An arginine projects from a helix of the target, FMN-dependent NADH:quinone oxidoreductase, near the middle of a site that also includes aromatic rings, valines and loops carrying both kinds of charge. Facing it is a helical minibinder of 80 residues.

Target sequence: MTNLLYINASPRGDLSAANQAALIFTGALADSVQVNRLDLFEAKLPEVTLEITAAKMKFAMGLDLDEEEARQWTAITSLVRQFVEADGYLFTIPMWNFSIPYKLKQYIDLITHPGLTFTSDENGPRGLASGRATLIYSRGGDYSPKDGKPDPFDFQSPYMNAWTRLVGLDPVSEVPVQKTMAGPDALNETLHAQKSQLTALAKEMG

Starting binder: GLTEEQKRLLRIFRLLKKKAKKLPEEGKKNFIIILVKELLKAGFTKEEMMEVAKEALSDSPELMKLFEEMYERYKKRWAR

The predicted pose of the binder on its target:
Amino acid sequence: MTNLLYINASPRGDLSAANQAALIFTGALADSVQVNRLDLFEAKLPEVTLEITAAKMKFAMGLDLDEEEARQWTAITSLVRQFVEADGYLFTIPMWNFSIPYKLKQYIDLITHPGLTFTSDENGPRGLASGRATLIYSRGGDYSPKDGKPDPFDFQSPYMNAWTRLVGLDPVSEVPVQKTMAGPDALNETLHAQKSQLTALAKEMG
Amino acid sequence: GLTEEQKRLLRIFRLLKKKAKKLPEEGKKNFIIILVKELLKAGFTKEEMMEVAKEALSDSPELMKLFEEMYERYKKRWAR
Repeated sequence: MTNLLYINASPRGDLSAANQAALIFTGALADSVQVNRLDLFEAKLPEVTLEITAAKMKFAMGLDLDEEEARQWTAITSLVRQFVEADGYLFTIPMWNFSIPYKLKQYIDLITHPGLTFTSDENGPRGLASGRATLIYSRGGDYSPKDGKPDPFDFQSPYMNAWTRLVGLDPVSEVPVQKTMAGPDALNETLHAQKSQLTALAKEMG
Repeated sequence: GLTEEQKRLLRIFRLLKKKAKKLPEEGKKNFIIILVKELLKAGFTKEEMMEVAKEALSDSPELMKLFEEMYERYKKRWAR
């Protein structure tokens, strides 16, 4: 059974264009693929506190955690376990203020740490997760590259590419669903235009 | 013999083991999951993987059992 981790970074549920595109993806999955969904706005993600920062530093140094640090750390390591045990990944990520939603950044900050999701060796960083990832972006406007040059206001794609590379996800496929604020016909056109790619990517999961 | 990449991976895992011993049980399980997947991807044989597990996990029958379970779960998907 293939384990797909579906990380949803939209609070809008079925109203999210990215989650609508994700229905195309999940509808095309083989029956052998189990979808485990993590809704970041519904999850009770721990706050990044002094205690969590201290626990991360003690882990990096090989020091013992005290009882409170160990309790906070268990919440982080449960999130890390869910992430590293997945065989593949689906992300639904609305563009908020040119970038990613704060709940996705909180999740990333909680799980991204040397010895948990990446490590270093003589050749530089090595990701400790693995598997293919599909990143579905929803965007009100059009941030497509022009003449191979990235849009200067797209901080979403470069950030997600850097992070997924750090933690070892490979290959990474990006599926933009853009112009979502141009009315329902424009939304349907952009969803329809992505159907073939989403179906093909879903078939590669199983 | 082990390839240079396999030897490098084992050095990485010896360091991770030292850190993982300081963690609660959940963190030790994360180490096992990562270890199994990475050894399979790097082309270790079953026999080589069991030797790594015996060296790394000899003091924990529960973690050794988890290693064997993850090997059986992942062997067809991640082996090269």

All structures and binding outcomes here come from computation, not from experiment. Each variant is built on the current lead, the best design up to that point.

Q: What does L23→W do in the loop after the binder's first helix?

A: Predicted affinity decreases, and the starting design remains the current lead. L23 rests against the target's F59 and W73, whereas the tryptophan variant cannot be placed reliably. Its large ring may be too bulky for the space beside those aromatics.

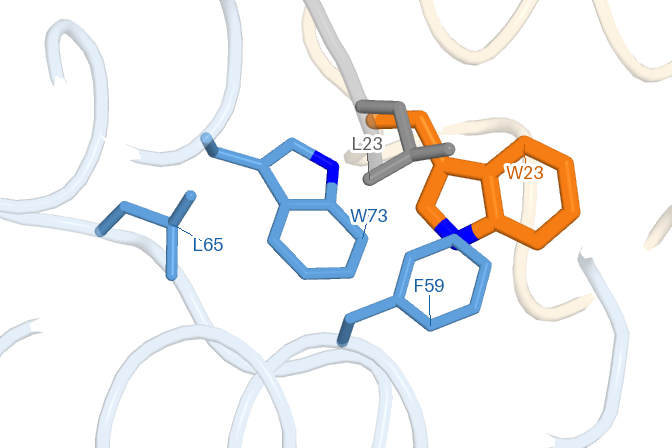
L23→W near target F59, L65 and W73, with the old side chain gray, the new one orange and target residues blue. Each close-up shows one of several predicted models, with close polar atoms joined by dashes; the text follows the consensus of the predictions, so the two can differ.

Q: How does the binder fare with I12→A, E26→N, K37→I and R73→Q together?

A: It comes out far behind in the prediction, and none is kept. In the current lead, I12 touches target D121, E26 forms a salt bridge with target R81, K37 hydrogen-bonds to target S130 and the backbone of V84 and A86, and R73 grazes target N3 and E85. The variant has no dependable bound arrangement, and the loss cannot be assigned to any one mutation.

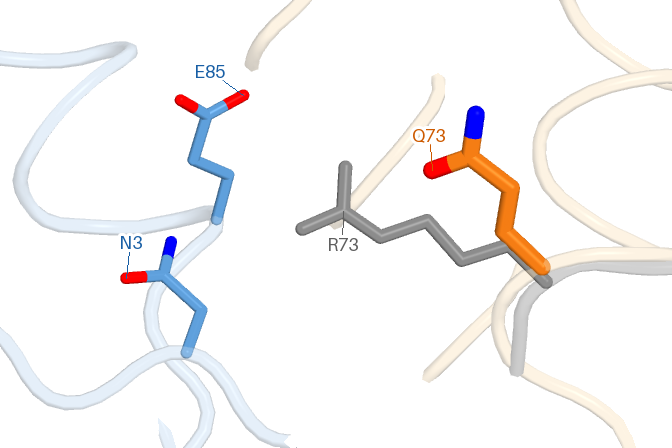
R73→Q near target N3 and E85, with the variant overlaid on the earlier pose.

Q: What follows from E38→Q in the binder's second helix?

A: The modelled interaction gets much stronger, making this the current lead. E38 pairs with target R126, while Q38 instead hydrogen-bonds to the backbone of target L128. An amide can donate a hydrogen bond where a carboxylate cannot, which may suit this loop. The gain comes even though binder N30 loses its bond to the backbone of target R81.

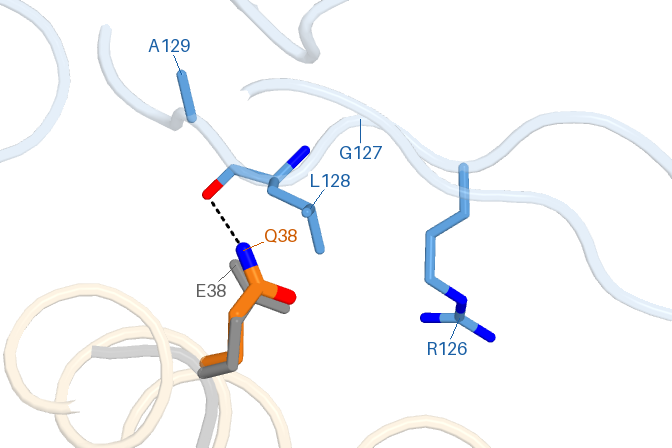
E38→Q beside target R126, G127, L128 and A129.

Q: What about Y74→H in the binder's fourth helix?

A: This variant underperforms badly in silico, so tyrosine stays. Y74 hydrogen-bonds to the backbone of target E85, and H74 bonds to target D87 instead. Histidine probably lacks the reach to make the original contact.

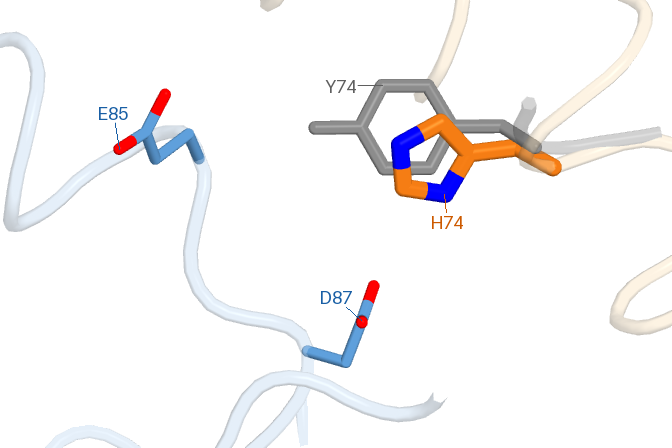
Y74→H with target E85 and D87.

Q: How does E26→K, a charge reversal in the second helix, play out?

A: It is expected to reduce affinity sharply and is set aside. Binder E26 forms a salt bridge with target R81, and with lysine there the model finds no trustworthy placement. Repulsion between lysine and arginine is a likely cause.

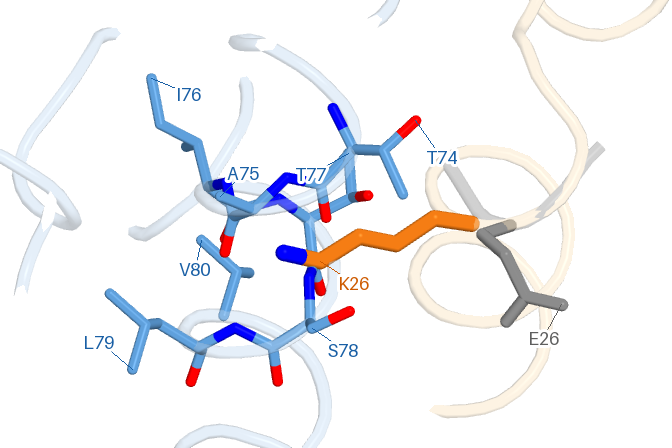
E26→K along target residues T74 to V80, with the variant overlaid on the earlier pose.

Q: One turn along that helix, what does N30→H do?

A: Predicted affinity decreases steeply, and the current lead stands. Binder N30 hydrogen-bonds to the backbone of target T77 and lies against R81. How the histidine variant would sit is uncertain, but a ring may not fit where the two helices meet.

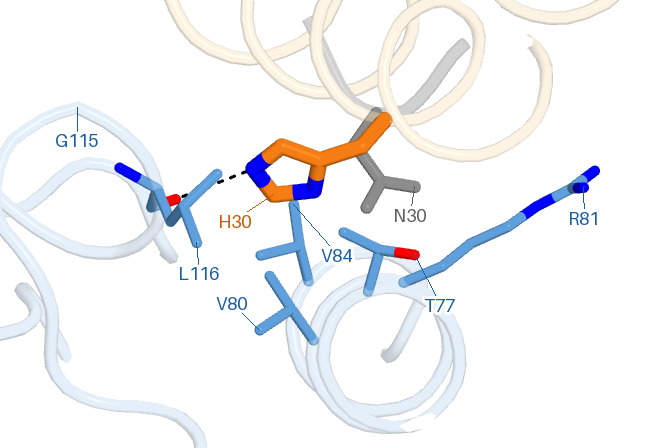
N30→H among target T77, V80, R81, V84 and L116.

Q: What happens with R8→E in the binder's first helix?

A: The modelled interaction gets much weaker, so arginine is retained. Although close to the target's positive R126, R8 touches target D121 and pairs with E122. E8 holds no lasting contact, plausibly because those acidic residues repel it. Binder I12 also leaves target D121, and binder K22 leaves target G62.

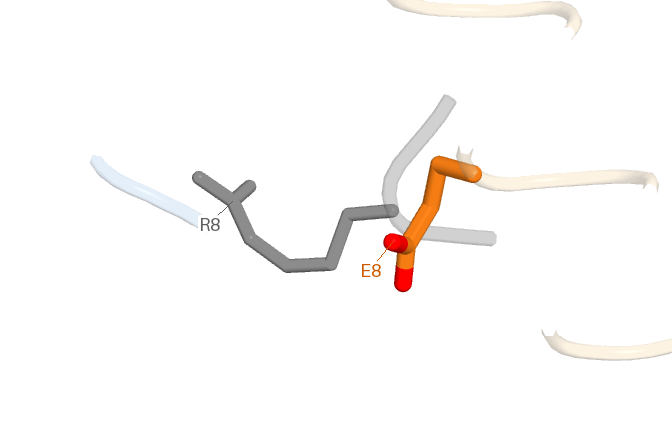
R8→E, with the earlier binder overlaid on the new pose.

Q: Back in the fourth helix, how does Y74→Q compare?

A: It comes out behind in the prediction and is dropped. Like histidine, glutamine trades the bond to the target's E85 backbone for one to D87. Binder R77 gains a salt bridge with D87, but binder K22, L23 and W78 lose packing against target G62, W73 and S130, respectively. Both substitutions suggest that tyrosine's length helps seat the binder.

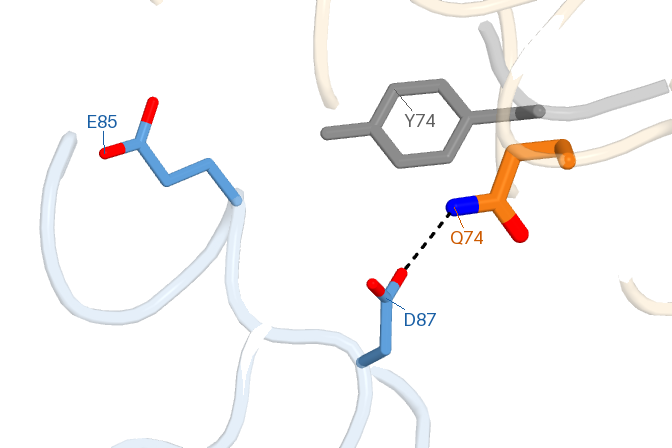
Y74→Q with target E85 and D87.

Q: What is the effect of L23→Q in the binder's loop?

A: Predicted affinity increases, and the variant becomes the current lead. Q23 still lies against target F59 and now hydrogen-bonds to W73, which leucine only touches. Binder K22 also gains a bond to the backbone of target G62. A slender side chain with a polar tip seems to suit this aromatic patch better than leucine or tryptophan.

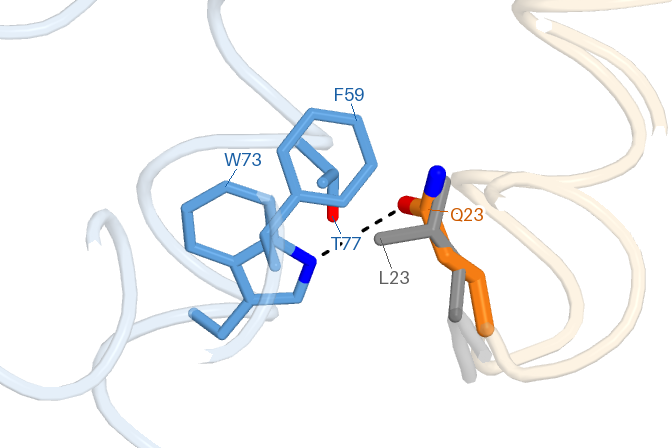
L23→Q beside target F59, W73 and T77.

Q: Does K29→D in the second helix change the picture?

A: The prediction is about level, and lysine stays. Binder K29 lies against the like-charged target R81, and D29 turns that contact into a salt bridge. However, binder E26 loses its own bridge to R81 and bonds to target S78, so the arginine may simply be changing partners.

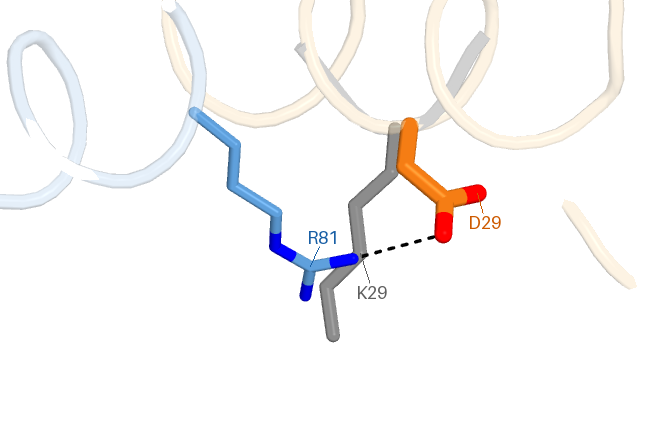
K29→D next to target R81.

Q: What does N30→V bring?

A: It outperforms the current lead in silico and is carried forward. Binder V30 gives up asparagine's hydrogen bond to the target's T77 backbone and nestles against V80 and R81. Taken with the histidine result, this suggests a tight spot where compact nonpolar packing is worth more than that bond.

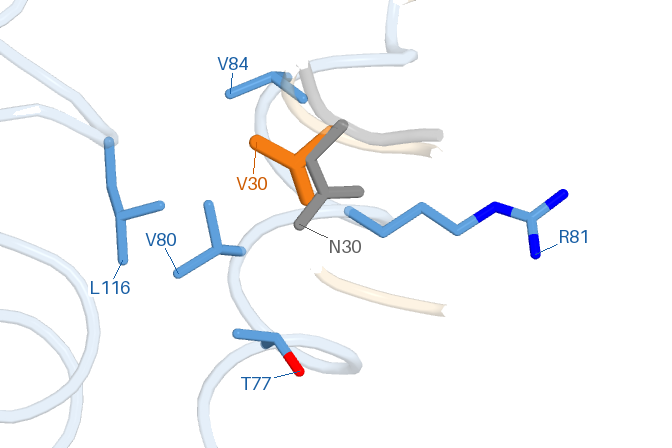
N30→V among target T77, V80, R81, V84 and L116.

Q: How do E26→Q, G27→N, K29→W and I33→K behave as a set?

A: Together they are expected to reduce affinity greatly, and all are discarded. In the current lead, E26 pairs with target R81, G27 skims T77, K29 leans on R81, and I33 covers V84 and E85. The variant has no reliable docking geometry. Lost charge pairing and added bulk are both plausible causes, but their effects cannot be separated.

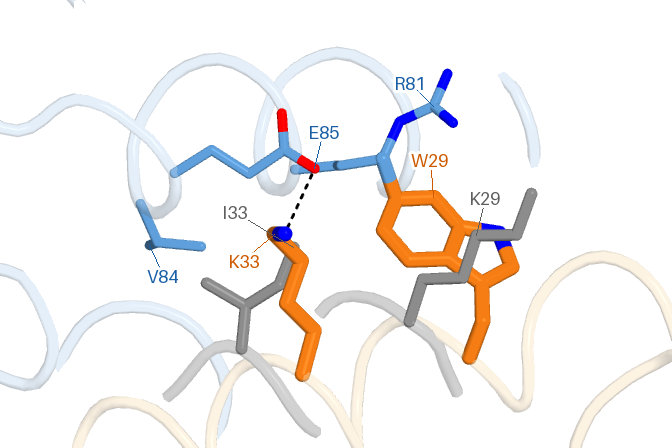
I33→K and K29→W near target R81, V84 and E85.

Q: What comes of I32→V in the second helix?

A: Predicted affinity is essentially unchanged, as is the current lead. Neither side chain holds a contact with the target. Packing shifts elsewhere, with binder P24 meeting target L65 and binder I12 leaving target R126, to no clear net effect.

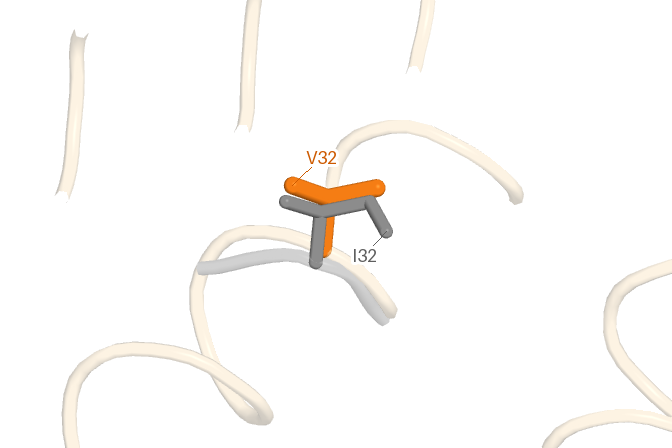
I32→V in the binder.

Q: And L66→F in the fourth helix?

A: The variant roughly ties in silico and is not adopted. Binder L66 has no persistent target contact, and the larger F66 only brushes target R81, apparently too lightly to matter.

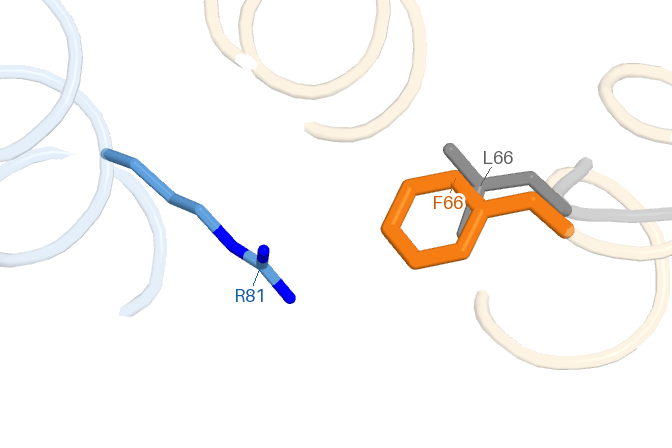
L66→F with target R81.

Q: What if R8→K, I32→V, A56→L and L66→F are combined?

A: The combination comes out ahead in the prediction, and all four enter the current lead. Binder R8 rests against target E122, whereas K8 forms a salt bridge with D121, though it sits near the target's positive R126. Binder V32 and L56 make no stable target contact, and F66 again just reaches target R81. Elsewhere, binder V30 gains target V84, while binder R11 and I12 lose target E122 and D121, respectively. Since I32→V and L66→F are each neutral alone, the gain may come from R8→K, A56→L or a joint effect.

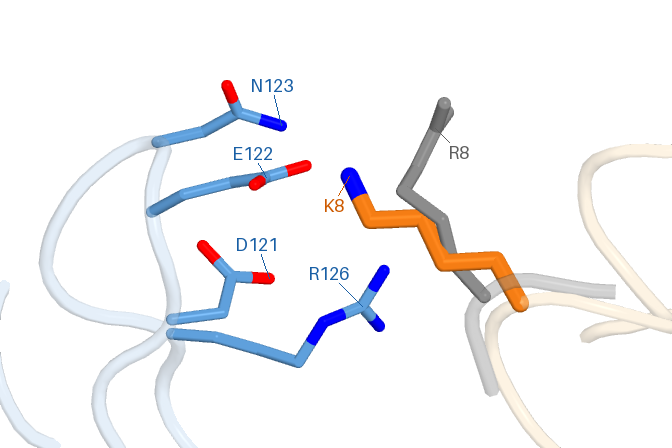
R8→K beside target D121, E122, N123 and R126.

Q: Where does Q38→D leave the binder?

A: The modelled interaction holds about steady, so glutamine remains. D38 exchanges the bond to the target's L128 backbone for a salt bridge with R126, which binder E5 loses, and binder K41 gains a bond to target S130. An acid is thus tolerated here in this background, so charge alone is unlikely to explain the large effect of E38→Q.

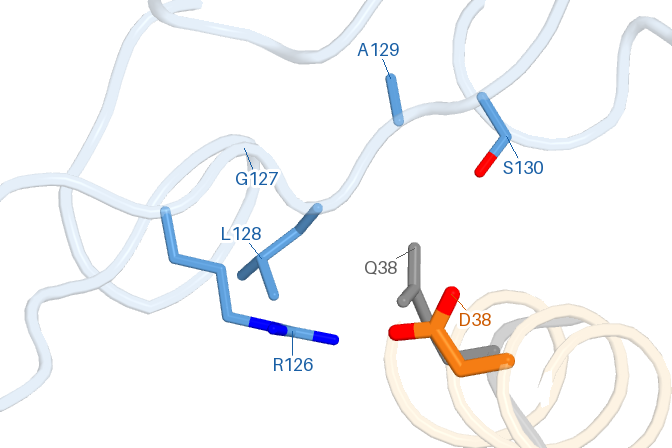
Q38→D along target residues R126 to S130.

Q: How does L16→I in the first helix turn out?

A: It makes little difference to predicted affinity, and leucine is kept. Both isomers lie against target G115 and L128. Binder I12 gains target T119, while contacts including the hydrogen bond from binder Q23 to target W73 disappear, a hint that this bond is not the whole reason for glutamine's advantage.

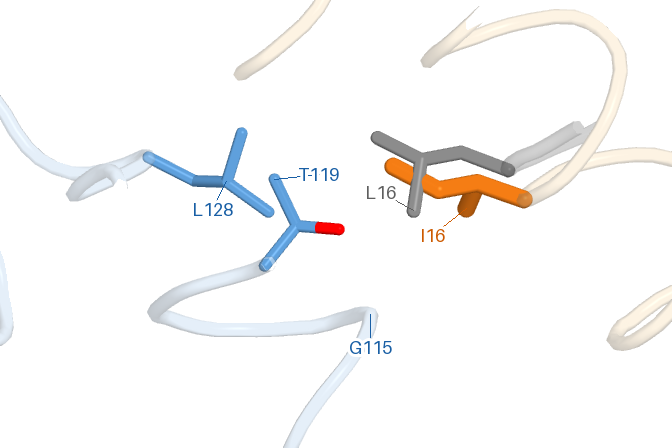
L16→I near target G115, T119 and L128.

The best design overall carries R8→K, L23→Q, N30→V, I32→V, E38→Q, A56→L and L66→F. It comes out far ahead of the start in the prediction, with a confidently modelled interface.

Its sequence: GLTEEQKKLLRIFRLLKKKAKKQPEEGKKVFVIILVKQLLKAGFTKEEMMEVAKELLSDSPELMKFFEEMYERYKKRWAR

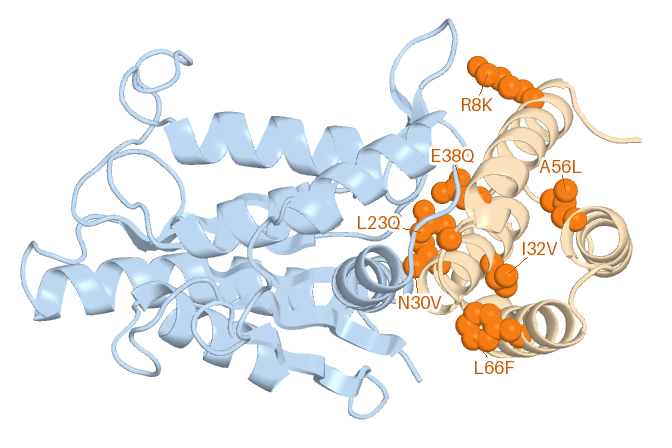
The final complex, with the target pale blue, the binder pale orange and side chains that differ from the start as orange spheres.

Against this target, the predictions favor a binder whose second helix lays nonpolar side chains along target V80, R81 and V84: a compact valine at binder position 30, accompanied by I33 and I34. They also favor an acid at binder position 26 to meet target R81, while a second acid at 29 adds nothing evident. Hydrogen bonds to the target's backbone flank this core, from binder Q38 to L128, K37 to V84 and A86, and Y74 to E85. Glutamine is preferred to glutamate at 38, although aspartate does about as well as glutamine.

At the edges, the predictions favor glutamine at binder position 23 beside target F59 and W73, a positive side chain at 8 facing target D121 and E122, and either leucine or isoleucine at 16. The binder changes to avoid are bulky rings at 23 or 30, charge reversals at 8 or 26, and shorter polar replacements for the tyrosine at 74.